Interviewer: The target is Immunity protein 35 domain-containing protein, from Hyphomicrobiales.

Target sequence: MDVHNAAEAETIFRTKFLSTLKHDFVVLETQEHDFGWVFLYTTRRYVETKDPSTLVPGSGPVVVLRNGDVVPLTTSAPPDMAIAAFEADWRKAQGR

Starting nanobody, numbered sequentially along the chain: QVQLQESGGGLVQAGGSLRLSCAASGRTDSLQSMGWFRKAPGKEREFVAAISYSLDIIYYADSVKGRFAFSRDNAKNTVYLQMNSLKPEDTAVYYCVAVSLVRNSSGRPRPELYWGQGTQVTVSS

Co-folded model of the target and the binder:
Amino acid sequence: MDVHNAAEAETIFRTKFLSTLKHDFVVLETQEHDFGWVFLYTTRRYVETKDPSTLVPGSGPVVVLRNGDVVPLTTSAPPDMAIAAFEADWRKAQGR
Amino acid sequence: QVQLQESGGGLVQAGGSLRLSCAASGRTDSLQSMGWFRKAPGKEREFVAAISYSLDIIYYADSVKGRFAFSRDNAKNTVYLQMNSLKPEDTAVYYCVAVSLVRNSSGRPRPELYWGQGTQVTVSS
Repeated sequence: MDVHNAAEAETIFRTKFLSTLKHDFVVLETQEHDFGWVFLYTTRRYVETKDPSTLVPGSGPVVVLRNGDVVPLTTSAPPDMAIAAFEADWRKAQGR
Repeated sequence: QVQLQESGGGLVQAGGSLRLSCAASGRTDSLQSMGWFRKAPGKEREFVAAISYSLDIIYYADSVKGRFAFSRDNAKNTVYLQMNSLKPEDTAVYYCVAVSLVRNSSGRPRPELYWGQGTQVTVSS
């Protein structure tokens, strides 16, 4: 239930989220926040080729909360804006 | 540490156009992204359009693609949203937003979200 570190969070991200997708994805960045961890990911082919046509639409940031819940964020906005908006909503829910 | 000033809202007939502006001031050296969200009565706040400065990519919500055009003037820390072919469904308060990196008491830079006061856009049928 409780997630204690980035490695545990990545296991959850891979088993609960990436495993449901058909493309070959790799993690680009892992960010730790007060609410948990954010994973940025893309296709292995994009990492190898840098060809924008290999990007998969809908590959937005994914949050793993410290309780193990997985929350995909909007793909329509800049990743930093989506993450910041999520954090603001999370803090509001916590302070209440 | 970032102040946002929107302008350009108003009342317009369906099919008409408006141009929103948003100027950032204050500690603007760490701006990461700027853009707009909107809030209509009875609906959740929704993303409209933004630029990521770090990625140099402009983003649009599906509902506005092809009708709204985002642009920027980096010398003035200002972004613009040209809203064409407006529909009554576009009626909302439009909020300028920005993400900037700020250093908190822990010393780590962290993104903070800043909001403008909002500008009303009303599209009559």

Designer: Every structure and binding outcome here is predicted by computation, not measured.

Interviewer: Would Y59I and R110E together tighten or loosen the binder's grip on the target?

Designer: Loosen it greatly, the prediction says, so the starting design remains the parent. In the parent, Y59 in CDR2 lies against the target's loop residues S76, A77 and P78, while R110 in CDR3 forms salt bridges with target D34 and E87. The variant has no reliable pose. Losing the aromatic ring or placing an acid among acids could each hurt, and the two effects can't be separated.

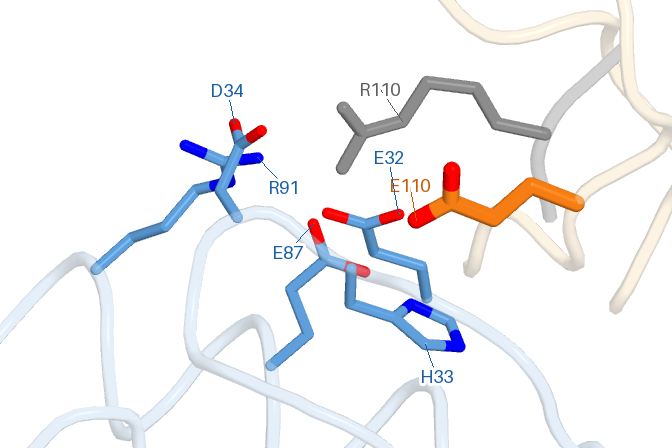
R110E, with the old side chain in gray, the new one in orange, and target E32, H33, D34, E87 and R91 in blue. The close-ups each come from a single predicted structure, whose polar contacts are dashed; the text counts only contacts that most of the models share.

Interviewer: I'm worried I57R might wreck binding. Should I be?

Designer: No, it is predicted to enhance it, and this variant becomes the parent. Neither isoleucine nor arginine at this CDR2 position keeps a steady contact with the target. Elsewhere, binder R110 loses its salt bridge to target D34, and binder L113 comes off target A85, so the contacts don't explain the gain.

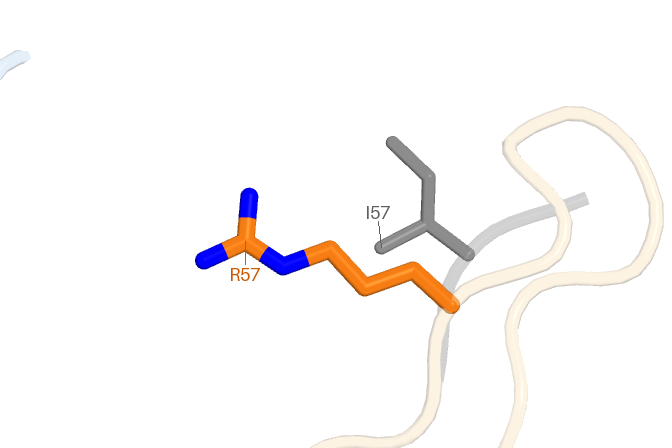
I57R, with no target residue near enough to draw.

Interviewer: How does the variant with S33N and G35M compare with the parent in affinity?

Designer: Its predicted affinity falls far short. Both positions are in CDR1, where S33 rests on target P78 and hydrogen-bonds to target D80, and G35 just grazes target M81. With both enlarged, the binder can't be placed with confidence. Crowding is plausible, though this pair alone doesn't show where.

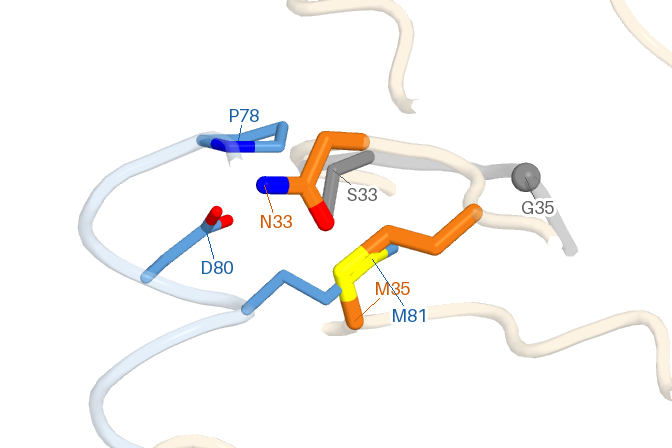
S33N and G35M laid onto the parent's pose, with target P78, D80 and M81.

Interviewer: Would I51P tighten or loosen the grip?

Designer: Loosen it sharply, by prediction. I51 in CDR2 only brushes target P78, yet the variant has no dependable pose. Proline restricts the backbone and removes an amide hydrogen, so it may distort the stretch that presents the binder's A50 and S52 to the target.

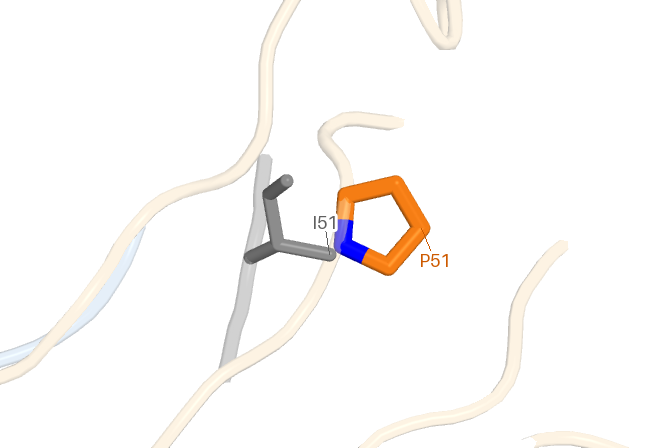
I51P, with no target residue within drawing range.

Interviewer: Should I worry that G35M alone might ruin binding?

Designer: Yes, binding is predicted to worsen severely. The glycine's faint contact with target M81 gives way to a complex with no convincing arrangement. This substitution is therefore damaging without S33N, probably because a long side chain fills space that the target's methionine needs.

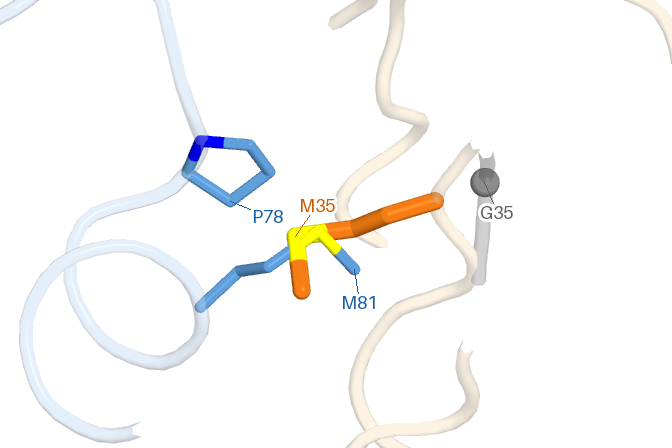
G35M laid onto the parent's pose, with target P78 and M81.

Interviewer: How does M34R with S52W measure up against the parent?

Designer: It falls short in predicted affinity. Binder position 34 in CDR1 grazes target M81 before and after. In CDR2, S52 sits against target P78, and tryptophan extends that contact to target P79. The ring may fit awkwardly, or arginine may disturb a position that usually points into the nanobody's core. Either could be responsible.

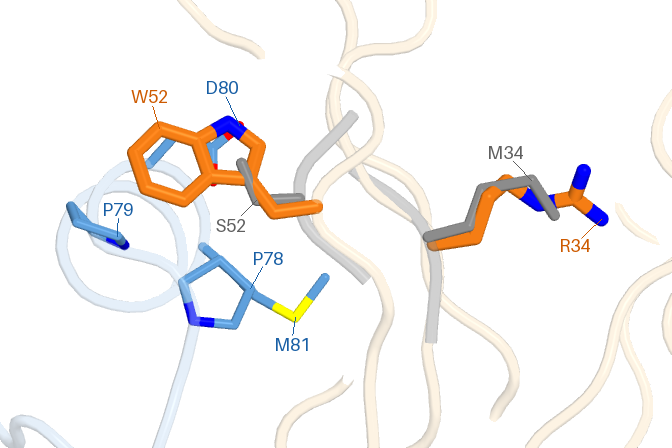
S52W and M34R, with target P78, P79, D80 and M81.

Interviewer: Does I51M strengthen or weaken the hold?

Designer: Neither, likely: predicted binding is about the same, and the parent stays. Methionine brushes target P78 as isoleucine does, and binder L113 regains target A85. Tolerance of another hydrophobic residue here supports the idea that proline's problem lies in the backbone.

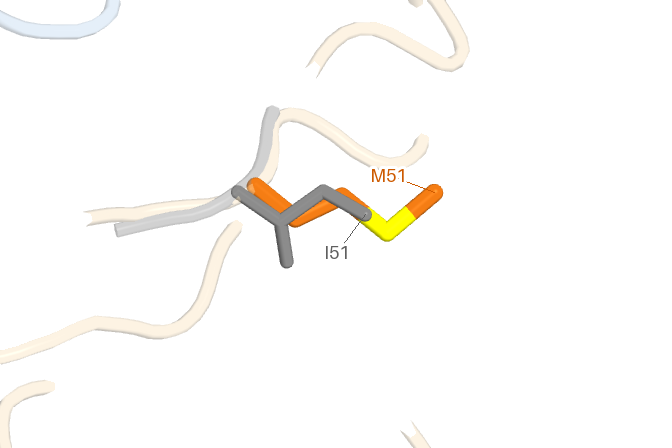
I51M, with no target residue close enough to show.

Interviewer: I'm concerned Q32D could spoil binding. Should I be?

Designer: No, it seems to leave predicted binding alone, though it isn't kept. Q32 in CDR1 has only a glancing contact with target D80. The variant adopts a different pose, where the aspartate lightly touches target Y46, so the similar outcome doesn't show that an acid suits the original spot.

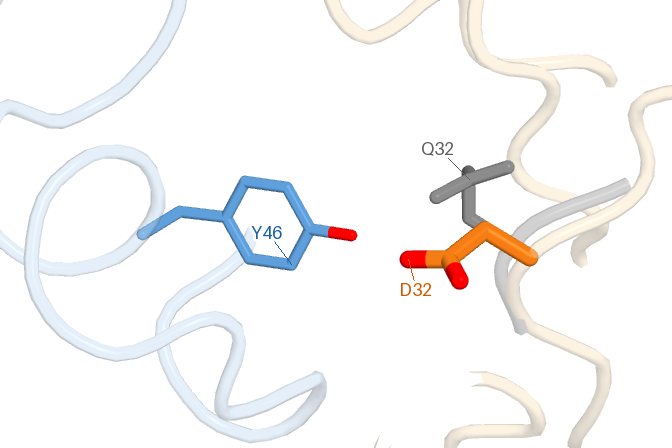
Q32D and target Y46, with the parent laid onto the variant's pose.

Interviewer: Where does S52T stand relative to the parent?

Designer: Below it in computed affinity. Threonine still rests on target P78, but binder S33 loses its hydrogen bond to target D80. The extra methyl group may nudge the neighboring loops out of alignment. Limited room at position 52 would also fit the tryptophan variant.

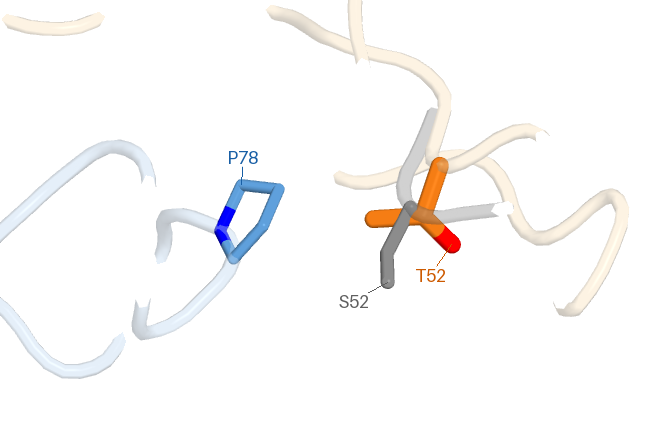
S52T, with target P78.

Interviewer: Would A50L tighten or loosen the grip?

Designer: Loosen it, as modelled. A50 in CDR2 nestles against target P78 and M81, whereas leucine keeps only P78 and the pose shifts. Binder S52 and N104 gain hydrogen bonds to target D80 and D34, respectively, and binder V99 meets target A84. However, binder S33 loses its bond to target D80, binder R45 its salt bridge to target D89, and binder F47 its contact with target S76. Leucine appears too bulky for the parent's fit.

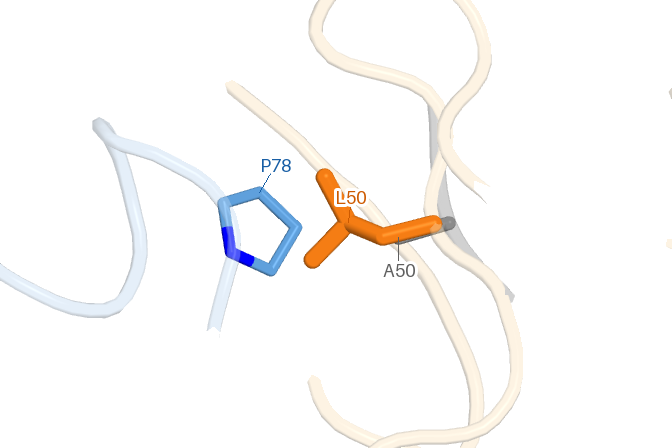
A50L and target P78, with the parent laid onto the variant's pose.

Interviewer: Is there reason to fear that S33Q wrecks binding?

Designer: Yes, binding is expected to be far worse. Serine touches target P78 and bonds to target D80 at short range, but glutamine yields no trustworthy pose. It can form hydrogen bonds too, yet is probably too long for this gap.

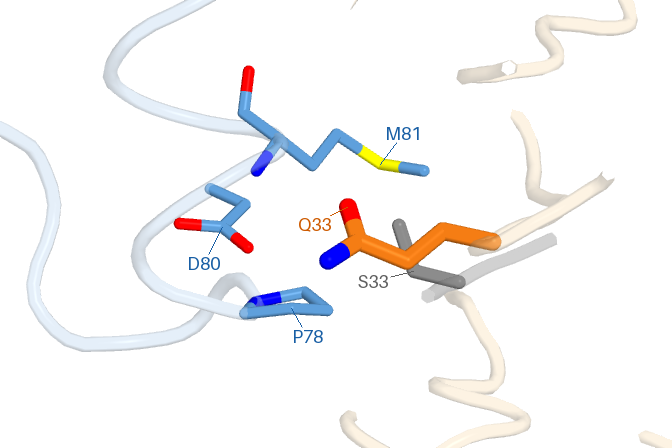
S33Q, with target P78, D80 and M81.

Interviewer: How does S33R compare with the parent?

Designer: It falls far short in the prediction. Arginine could in principle replace serine's hydrogen bond to target D80 with a salt bridge, but no reliable complex emerges. Size seems to matter more here than complementary charge.

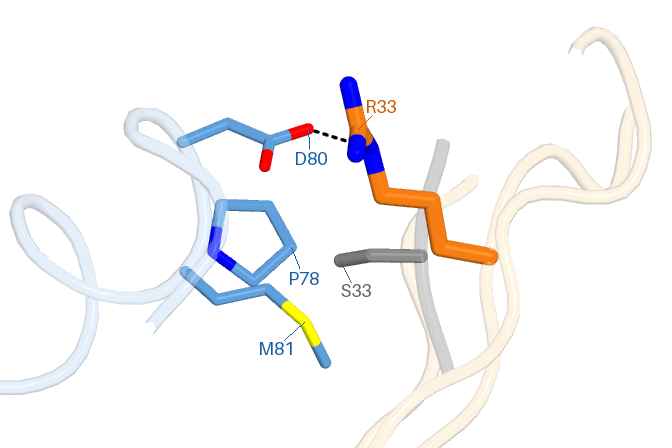
S33R, with target P78, D80 and M81.

Interviewer: And S33A, a tighter grip or a looser one?

Designer: A looser one is predicted, though the drop is smaller than with glutamine or arginine. Alanine gives up the contacts with target P78 and D80 and merely skims target M81, while binder L113 regains target A85. I infer that a small residue fits, and that serine's hydroxyl adds a useful bond.

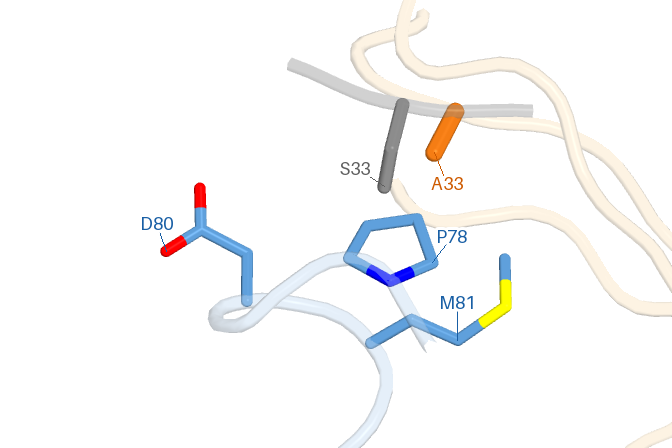
S33A, with target P78, D80 and M81.

Interviewer: I'm worried R108K might damage binding. Should I be?

Designer: No, predicted binding improves, making this the new parent. Neither arginine nor lysine at this CDR3 position holds a lasting target contact, and the positive charge is preserved. Binder L113 regains target A85, but that also happens with I51M without benefit, so the contacts leave the improvement unexplained.

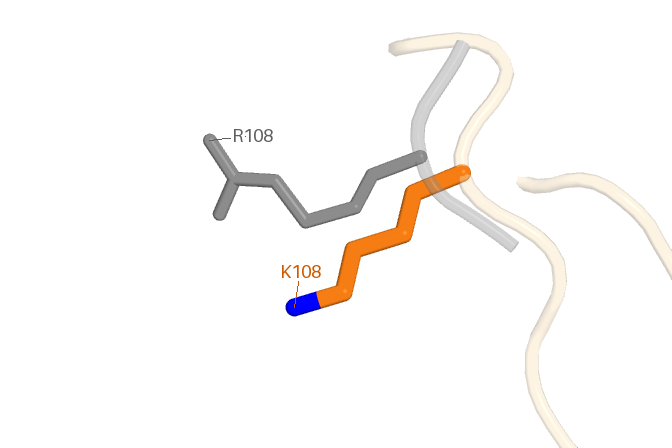
R108K, with no target residue near enough to draw.

Interviewer: How does A50S with L113A compare with that parent?

Designer: It far outperforms it in predicted affinity, and both substitutions are carried forward. Serine at 50 keeps target M81 but leaves P78, and alanine at 113 in CDR3 keeps target A84 but leaves A85. The pose shifts: binder R45 now lies against target A85 and hydrogen-bonds to its backbone, and binder P111 reaches target Q31. Binder F47 and Y59 release target S76, and binder S52 releases target P78. Trimming the leucine may let the framework settle against the target's helix, but neither substitution appears alone, so neither can take the credit.

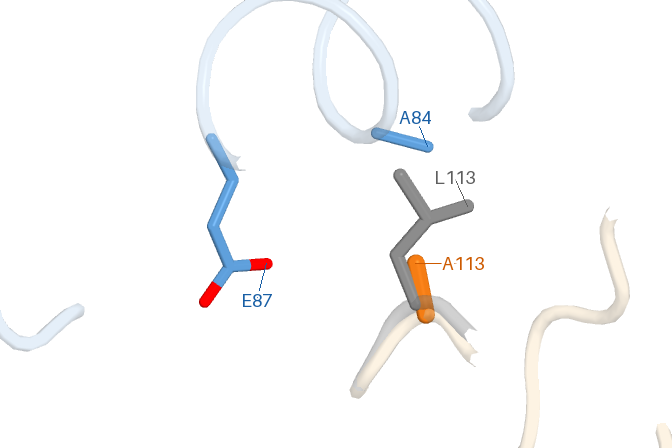
L113A and target A84 and E87, with the parent laid onto the variant's pose.

Interviewer: Would D29F tighten or loosen the grip?

Designer: Probably neither. Modelled binding is about level, so the parent is retained. This CDR1 position makes no consistent target contact as aspartate or phenylalanine, which may be why such a large chemical change matters so little.

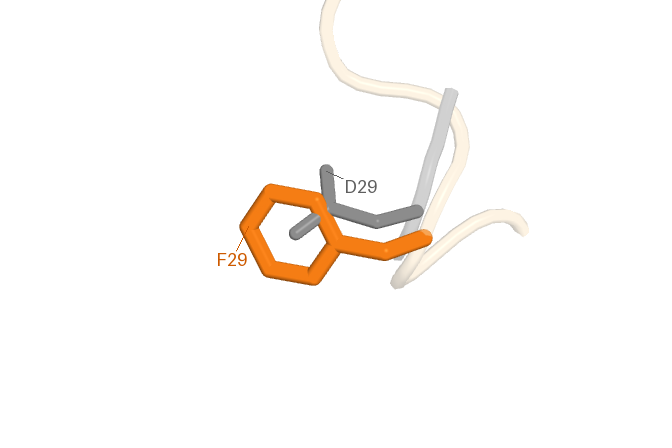
D29F, with no target residue within drawing range.

Interviewer: Should I worry about E112Y wrecking binding?

Designer: Yes, binding is predicted to worsen greatly, and the parent stands. E112 in CDR3 has no steady partner on the target, yet tyrosine leaves the binder without a credible pose. The contacts don't account for this. Glutamate might help shape the loop, or the ring might obstruct the approach.

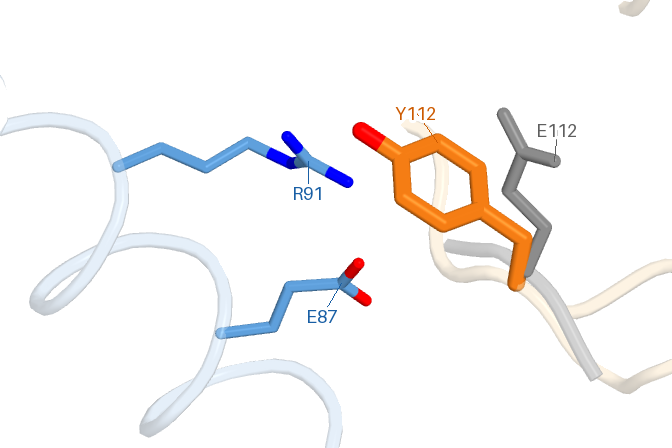
E112Y laid onto the parent's pose, with target E87 and R91.

Interviewer: Which design comes out best overall?

Designer: The one carrying A50S, I57R, R108K and L113A. It is predicted to bind far better than the starting design, and its interface is modelled with confidence.

Final sequence: QVQLQESGGGLVQAGGSLRLSCAASGRTDSLQSMGWFRKAPGKEREFVASISYSLDRIYYADSVKGRFAFSRDNAKNTVYLQMNSLKPEDTAVYYCVAVSLVRNSSGKPRPEAYWGQGTQVTVSS

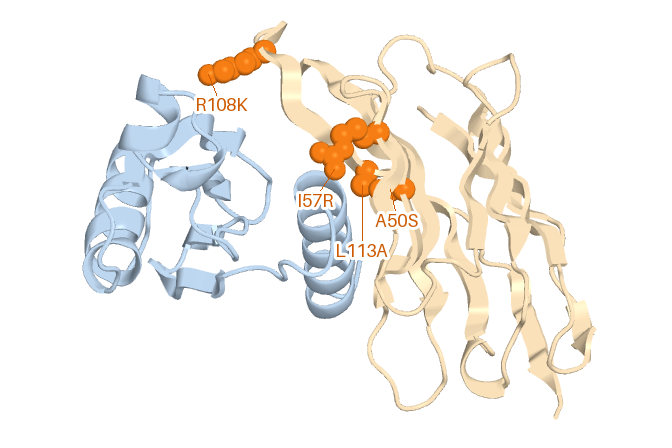
The whole final complex, with the target in pale blue, the binder in pale orange and the side chains that differ from the start as orange spheres.

Interviewer: What does this target want from a binder?

Designer: The predictions favor a largely hydrophobic cradle for target M81, formed by binder F37, F47 and V97 along with the small S50. Aromatic rings cover the nearby surface: binder F47 and Y59 meet the target's loop at P78, and binder W115 lies along the target's helical A84, A85 and A88. Binder A113 and P111 add contacts with target A84 and Q31, respectively. The polar anchors are binder S33, bonded to target D80, and binder R45, which engages target D89 and the backbone of A85. Much of this interface comes from the nanobody's framework.

On the binder, the predictions also favor small residues where the target comes close: serine at 33 and 52, glycine at 35, and serine at 50 paired with alanine at 113. They prefer R57 and K108, for reasons the contacts don't reveal. They argue against added bulk at 33, 35, 50 or 52, proline at 51, tyrosine at 112, and the combination of Y59I with R110E.